The target was a DUF4864 domain-containing protein from Alphaproteobacteria.

Target sequence: MQKINSFLKYSLIILFLSFKVEASVLSDKDEGDIINVVKLQLEAFQQDDFETAYSFASPIIKQIFKNADEFKRMVKSGYQAVYRPKSVNFGPVELIDGVPVLIVYLVDPDGIFVTATYTMQKQDNGEWLINGCILNKAVSDEI

Starting minibinder sequence: SKIEEILELLKSVRESTKDPSIRIILHVIEKAIEAQRDNPHDEELLKKVIPLLRKGRKSKDPIELLQIIQQVSMILNRLGFGIEATAF

Computed backbone of the complex, before any changes:
Amino acid sequence: MQKINSFLKYSLIILFLSFKVEASVLSDKDEGDIINVVKLQLEAFQQDDFETAYSFASPIIKQIFKNADEFKRMVKSGYQAVYRPKSVNFGPVELIDGVPVLIVYLVDPDGIFVTATYTMQKQDNGEWLINGCILNKAVSDEI
Amino acid sequence: SKIEEILELLKSVRESTKDPSIRIILHVIEKAIEAQRDNPHDEELLKKVIPLLRKGRKSKDPIELLQIIQQVSMILNRLGFGIEATAF
Repeated sequence: MQKINSFLKYSLIILFLSFKVEASVLSDKDEGDIINVVKLQLEAFQQDDFETAYSFASPIIKQIFKNADEFKRMVKSGYQAVYRPKSVNFGPVELIDGVPVLIVYLVDPDGIFVTATYTMQKQDNGEWLINGCILNKAVSDEI
Repeated sequence: SKIEEILELLKSVRESTKDPSIRIILHVIEKAIEAQRDNPHDEELLKKVIPLLRKGRKSKDPIELLQIIQQVSMILNRLGFGIEATAF
């Protein structure tokens, strides 16, 4: 009896500490939702639906690109691998430094392999938005 | 070298920012530069990165810092590092 009560007391302290740590832990639903957000943005680009694609950008991204037209110009001018990929393969979602990171393996329109690294941000309403993306592609071997 | 100065500045900016998403982006940029540090580069274009990174190190505004990173990534892409970093 006393031993069980002491274990429950320490379990409550551990559960409280686990709750603080768990705030940075991804569930299977979180991983699925994160993948779906990026998938839907990639699909929106293919339909030239930049209002929908822009809607997946986080608030800080929307302060940099003030509207969907600015966002469209940025994507079309330099981000062909996400705008018109020949191939899309979703990689893992990992928690890095408290940030969910999704890796997407792309092939751009010229057949070049591109790795997209997406940083994700959970909103107060529980929705996931894209807080950053960096593309890293193979350097062409030219003579 | 300018590449080594840029790598040191990138590390300094990454260590001075509290935004973990920005730290991840900067780390990817550092790795991309390291992978190609021995390739020939347009030195005049490369010099343009340094003042941007010095501004980024002093910045306390994550919006300003993301805009600086976007400008840096555009220059690095023109230099052939295969980097297209943006905040979207």

Nothing was measured experimentally; all structures and binding effects were computational predictions.

In the first trial, predicted affinity after I83A, in the binder's strand, was reduced. Isoleucine had packed against target I134, whereas alanine only grazed target L135 and N136. A methyl group was probably too short to cover the hydrophobic I134, and the design stayed as it was.

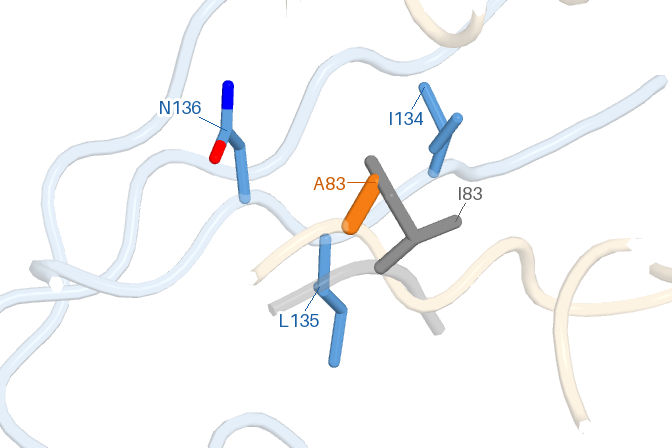
I83A beside target I134, L135 and N136, with the old side chain gray, the new one orange and target residues blue. Throughout, dashed lines are the polar contacts of just the one model drawn; the description keeps to bonds found in a majority of the models.

The R23H, I24Y, A32N mutant was expected to bind less avidly than the starting design. On helix 2, R23 had formed a salt bridge with target D97, I24 had nestled against target I96, V99, V101 and T119, and A32 had brushed target N136. The mutant could not be placed reliably, leaving its contacts and the responsible replacement unknown.

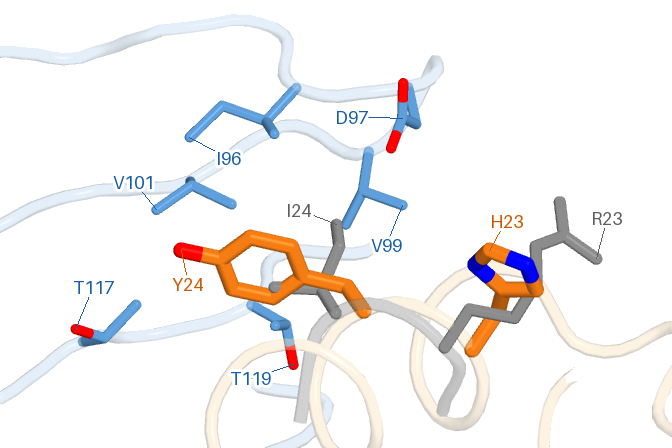
I24Y and R23H with target I96, D97, V99, V101, T117 and T119.

In the presence of P20F, also on helix 2, modelled binding appeared unaffected. Proline had lain against target D97 and V99, while phenylalanine met only D97. An aromatic ring presumably had little to gain beside an acid, and it was not kept.

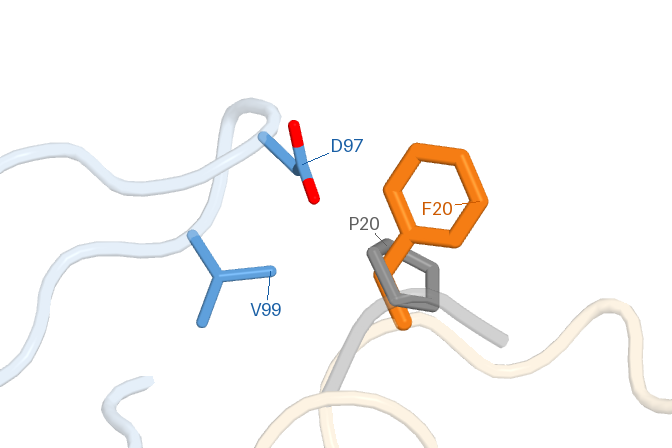
P20F beside target D97 and V99.

Next came Q36R, I83V and A87G, which together greatly improved predicted binding. On helix 2, the long arginine retained glutamine's contact with target V139 and added a hydrogen bond to the backbone of target K137. Valine still covered target I134. In the binder's tail, G87 gave up alanine's packing on target I61, but neighboring F88 gained a backbone hydrogen bond with target C133, perhaps through glycine's flexibility. Their separate contributions were unknown, and all three were carried forward.

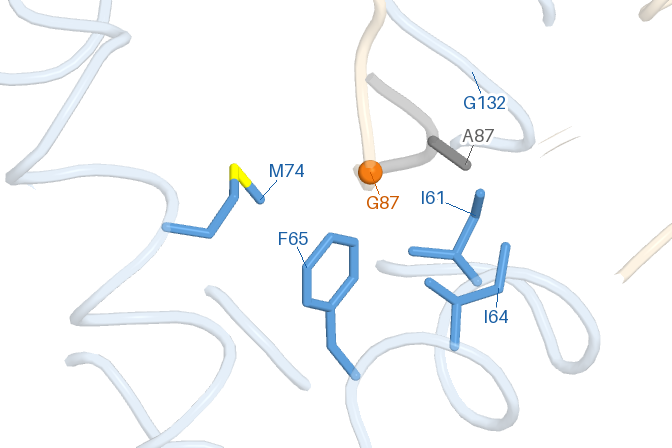
A87G with target I61, I64, F65, M74 and G132.

Computed affinity after E84L, G87K and F88L was sharply reduced. In the strand, L84 preserved the backbone pairing with target L135. K87 pressed on target I61, I64 and F65, a hydrophobic setting that may have suited a charge poorly. L88 reached target Y118 but lost the ring's contacts with target F45, Y79 and V82 and the backbone bond to C133. All three were dropped.

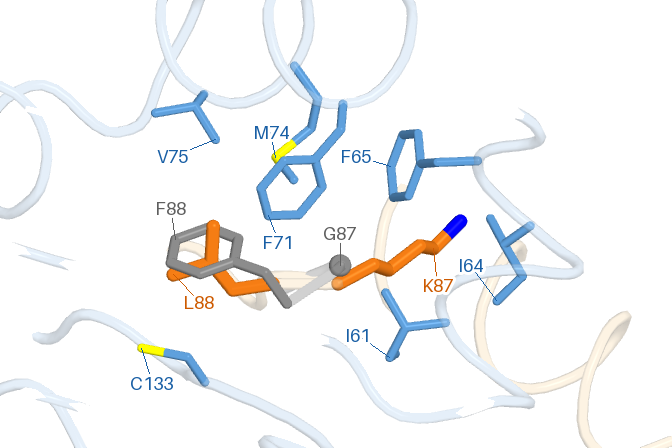
F88L and G87K with target I61, I64, F65, F71, M74, V75 and C133.

The I24M, R36I, E84D mutant was predicted to bind far less avidly than the best design so far. It replaced the branched side chain on target I96, V99 and T119, removed the hydrogen-bond donor to target K137, and shortened the acid lying on target Y79. No dependable model of the complex emerged to explain the loss.

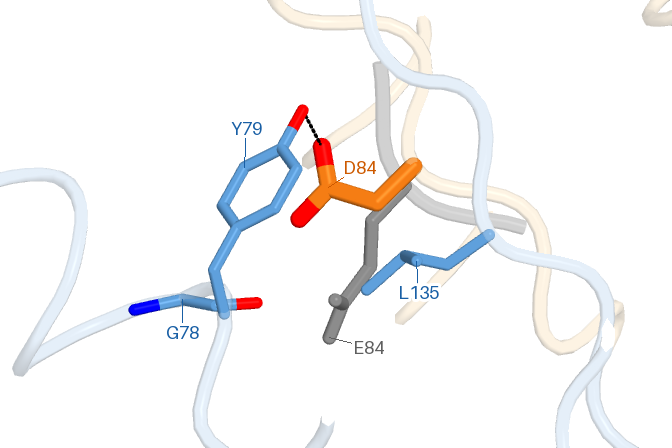
E84D with target G78, Y79 and L135.

With I25L on helix 2, predicted binding appeared unaffected. Leucine packed on target I134, which isoleucine by then only skimmed, while binder S21 lost its packing on target T119. Either aliphatic side chain seemed acceptable, and isoleucine stayed.

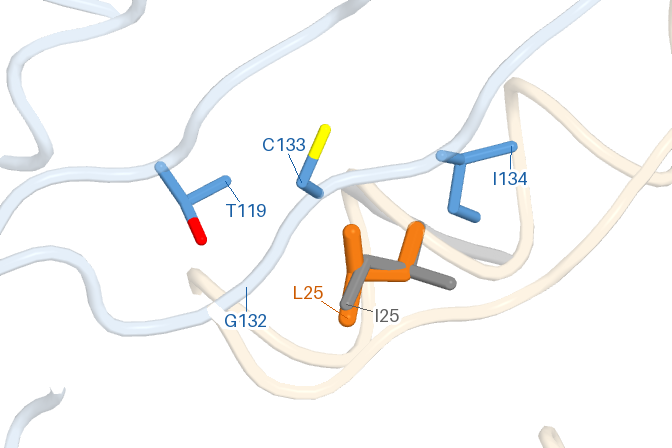
I25L with target T119, G132, C133 and I134.

The following trial tested Q70W on helix 4, which improved computed binding. Glutamine had rested on target F65, and tryptophan reached both F65 and target M74. Its broad ring probably covered this hydrophobic surface better, even though binder R36, V83 and F88 lost some contacts. W70 joined the best design so far.

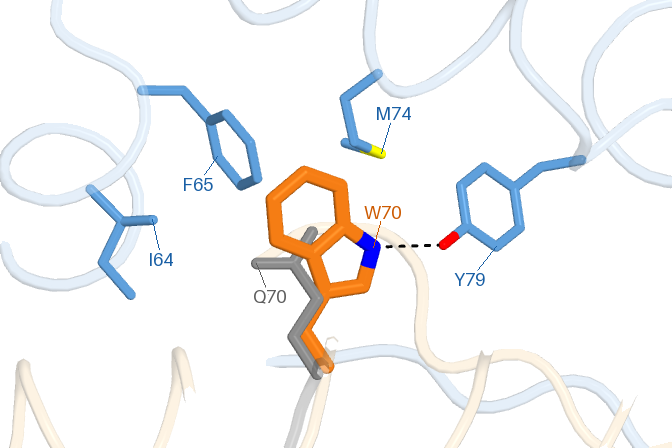
Q70W with target I64, F65, M74 and Y79.

Predicted affinity after T86K, in the strand, was essentially unchanged. Threonine had packed on target M74 and Y79. Lysine kept the backbone pairing with target C133 and donated hydrogen bonds to the backbones of target M74, V75, S77 and Y79. The cost of burying its charge may have offset those bonds, and threonine was retained.

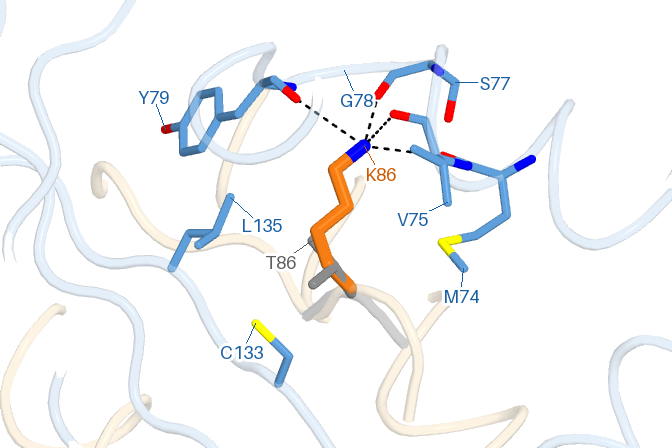
T86K with target M74, V75, S77, G78, Y79, C133 and L135.

The R23E, M74Y, A85I mutant was expected to bind much less avidly than the best design so far. Glutamate turned the salt bridge with target D97 into a meeting of like charges, a plausible contributor. Binder position 74 made no lasting target contact with either side chain. In the strand, I85 kept its backbone bond to target Y79 and added packing on target I134, but the combination was discarded.

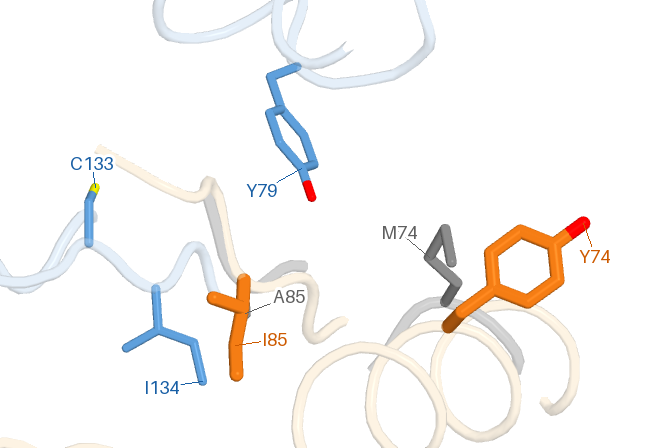
A85I and binder M74Y with target Y79, C133 and I134.

In the presence of S21Y, E84R and F88L, modelled binding appeared about the same. On helix 2, tyrosine traded serine's hydrogen bond with target N131 for one to the backbone of target M120 and spread onto target V99 and Q121. R84 lay on target Y79, as glutamate had. L88 settled among target F71, M74, Y79, V82 and Y118, whereas phenylalanine had been only loosely engaged in the preceding best model. The contacts did not explain the lack of gain, and nothing was kept.

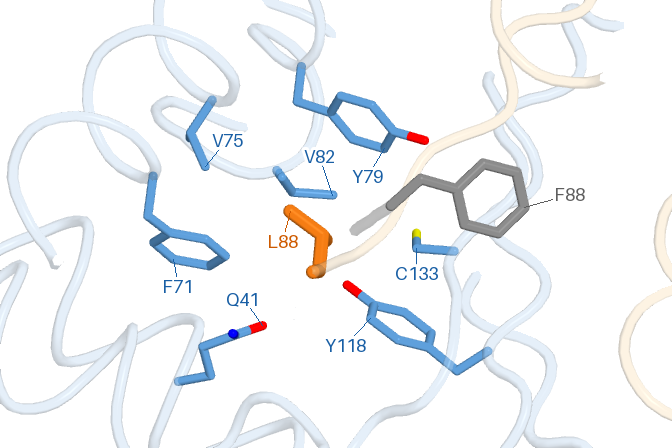
F88L, with the old binder laid onto the new pose, among target Q41, F71, V75, Y79, V82, Y118 and C133.

Then came P20G, N39R and E84R, which together improved predicted binding. Glycine surrendered most of proline's contact, and binder R23 lost its salt bridge. However, loop position 39, previously unengaged, now packed on target V139 and paired with target D141, while binder R36 paired with target E142. R84 added a hydrogen bond to target Y79. Positive charge plausibly suited the target's acidic tail, though no replacement was tested alone. All three were carried forward.

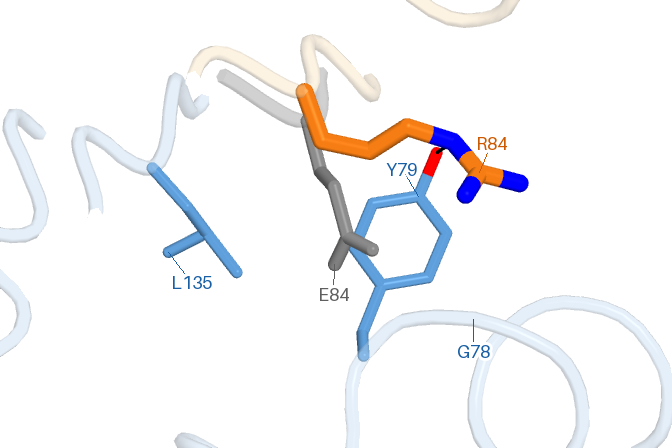
E84R with target G78, Y79 and L135.

Computed affinity after R23E alone was reduced. Arginine now hardly reached target D97, but glutamate put a negative charge close to it, and binder I24 lost contact with target V101. With no salt bridge left to break, repulsion was the likelier cause. R23 stayed.

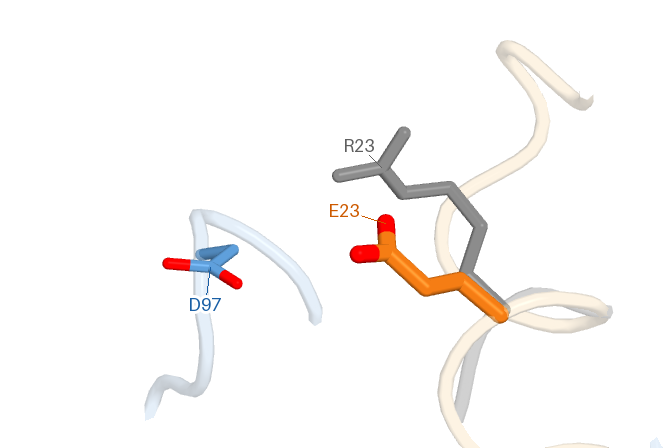
R23E beside target D97.

The I24Y, I25M, F88H mutant was predicted to bind far less avidly than the best design so far. Y24 reached target T117 but left target V99 and T119, while M25 still packed on target I134. H88 made a backbone bond to target Q41 but lost phenylalanine's contacts with target M74, V75 and Y79. Both the bulkier tyrosine and the more polar histidine may have fitted their hydrophobic sites poorly.

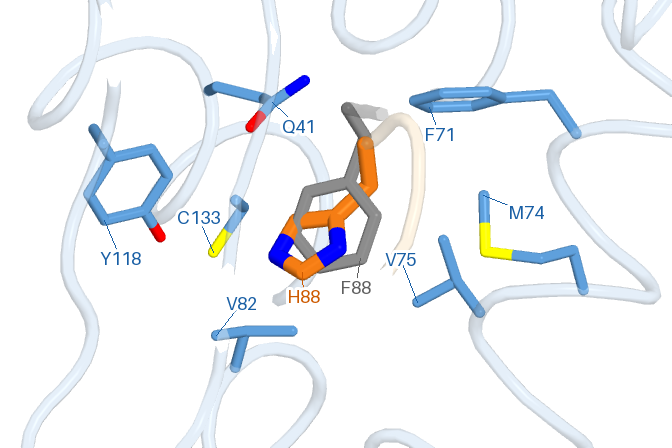
F88H with target Q41, F71, M74, V75, V82, Y118 and C133.

With D19T, W70Y and G82Q, modelled binding appeared greatly diminished. Loop position 19 stayed clear of the target. Y70 kept target F65 but lost the hydrogen bond tryptophan had by then formed with target Y79. Q82, just before the strand, kept glycine's backbone bond to target K137 and added packing there, yet binder R36 lost target N136 and E142. The blame could not be apportioned, and none was kept.

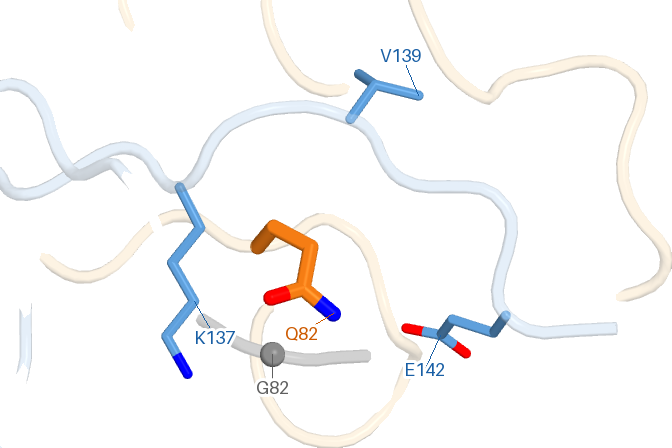
G82Q with target K137, V139 and E142.

Another trial tested G82F, which worsened predicted binding. Like glutamine, phenylalanine preserved the backbone bond and packed on target K137, and binder R36 again lost target N136 and E142. Binder R39 also came off target V139. A large side chain here probably disturbed the arginines' hold on the target's tail, so glycine stayed.

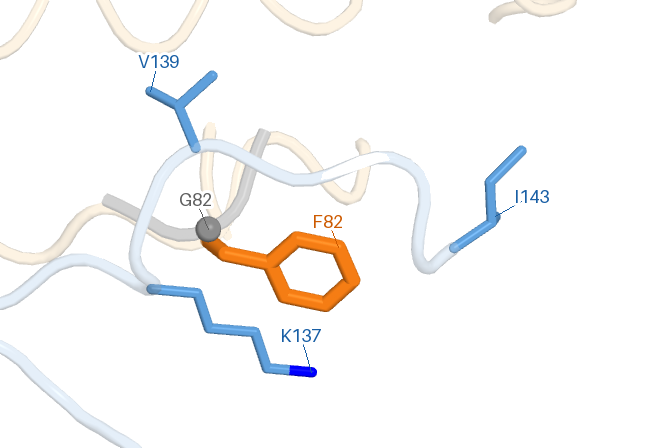
G82F with target K137, V139 and I143.

The best design overall came from the twelfth trial and carried P20G, Q36R, N39R, Q70W, I83V, E84R and A87G. It was predicted to bind far better than the start, with a confidently modelled interface.

Final sequence: SKIEEILELLKSVRESTKDGSIRIILHVIEKAIEARRDRPHDEELLKKVIPLLRKGRKSKDPIELLQIIWQVSMILNRLGFGVRATGF

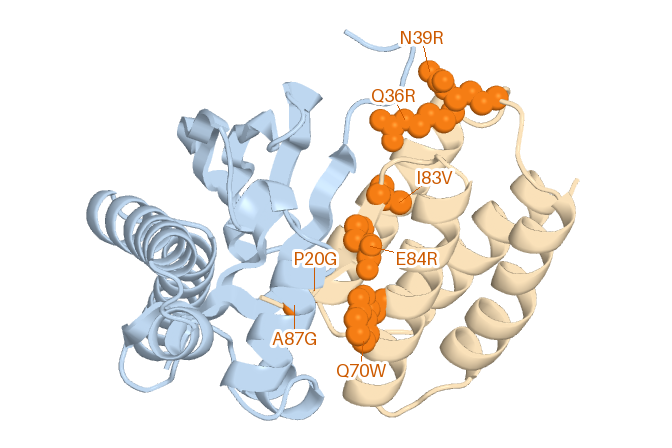
The final complex, with the target pale blue, the binder pale orange and side chains differing from the start as orange spheres.

The predictions favored a binder whose backbone at 82, 84 and 86 paired with target K137, L135 and C133, flanked by hydrophobic side chains. Helix 2 supplied I24 against target I96, V99, V101 and T119, and aliphatic residues at 25, 28 and 29 over target I134. Helix 4 covered target I60 and I64 with P62, I63, L66 and Q67, and a tryptophan at 70 suited target F65 and Y79. F88 sat among target F71, M74, V75, Y79 and V82, although leucine was tolerated in one combination. Arginines at 36 and 39 met the acidic target E142 and D141, and another at 84 engaged target Y79, all adopted alongside other replacements.

The predictions disfavored an acid at binder position 23, alanine at 83 and a large side chain at 82. Replacing I24 also looked unpromising, though it was only tried in combinations. Extra contacts, such as those of lysine at 86, did not by themselves raise predicted affinity.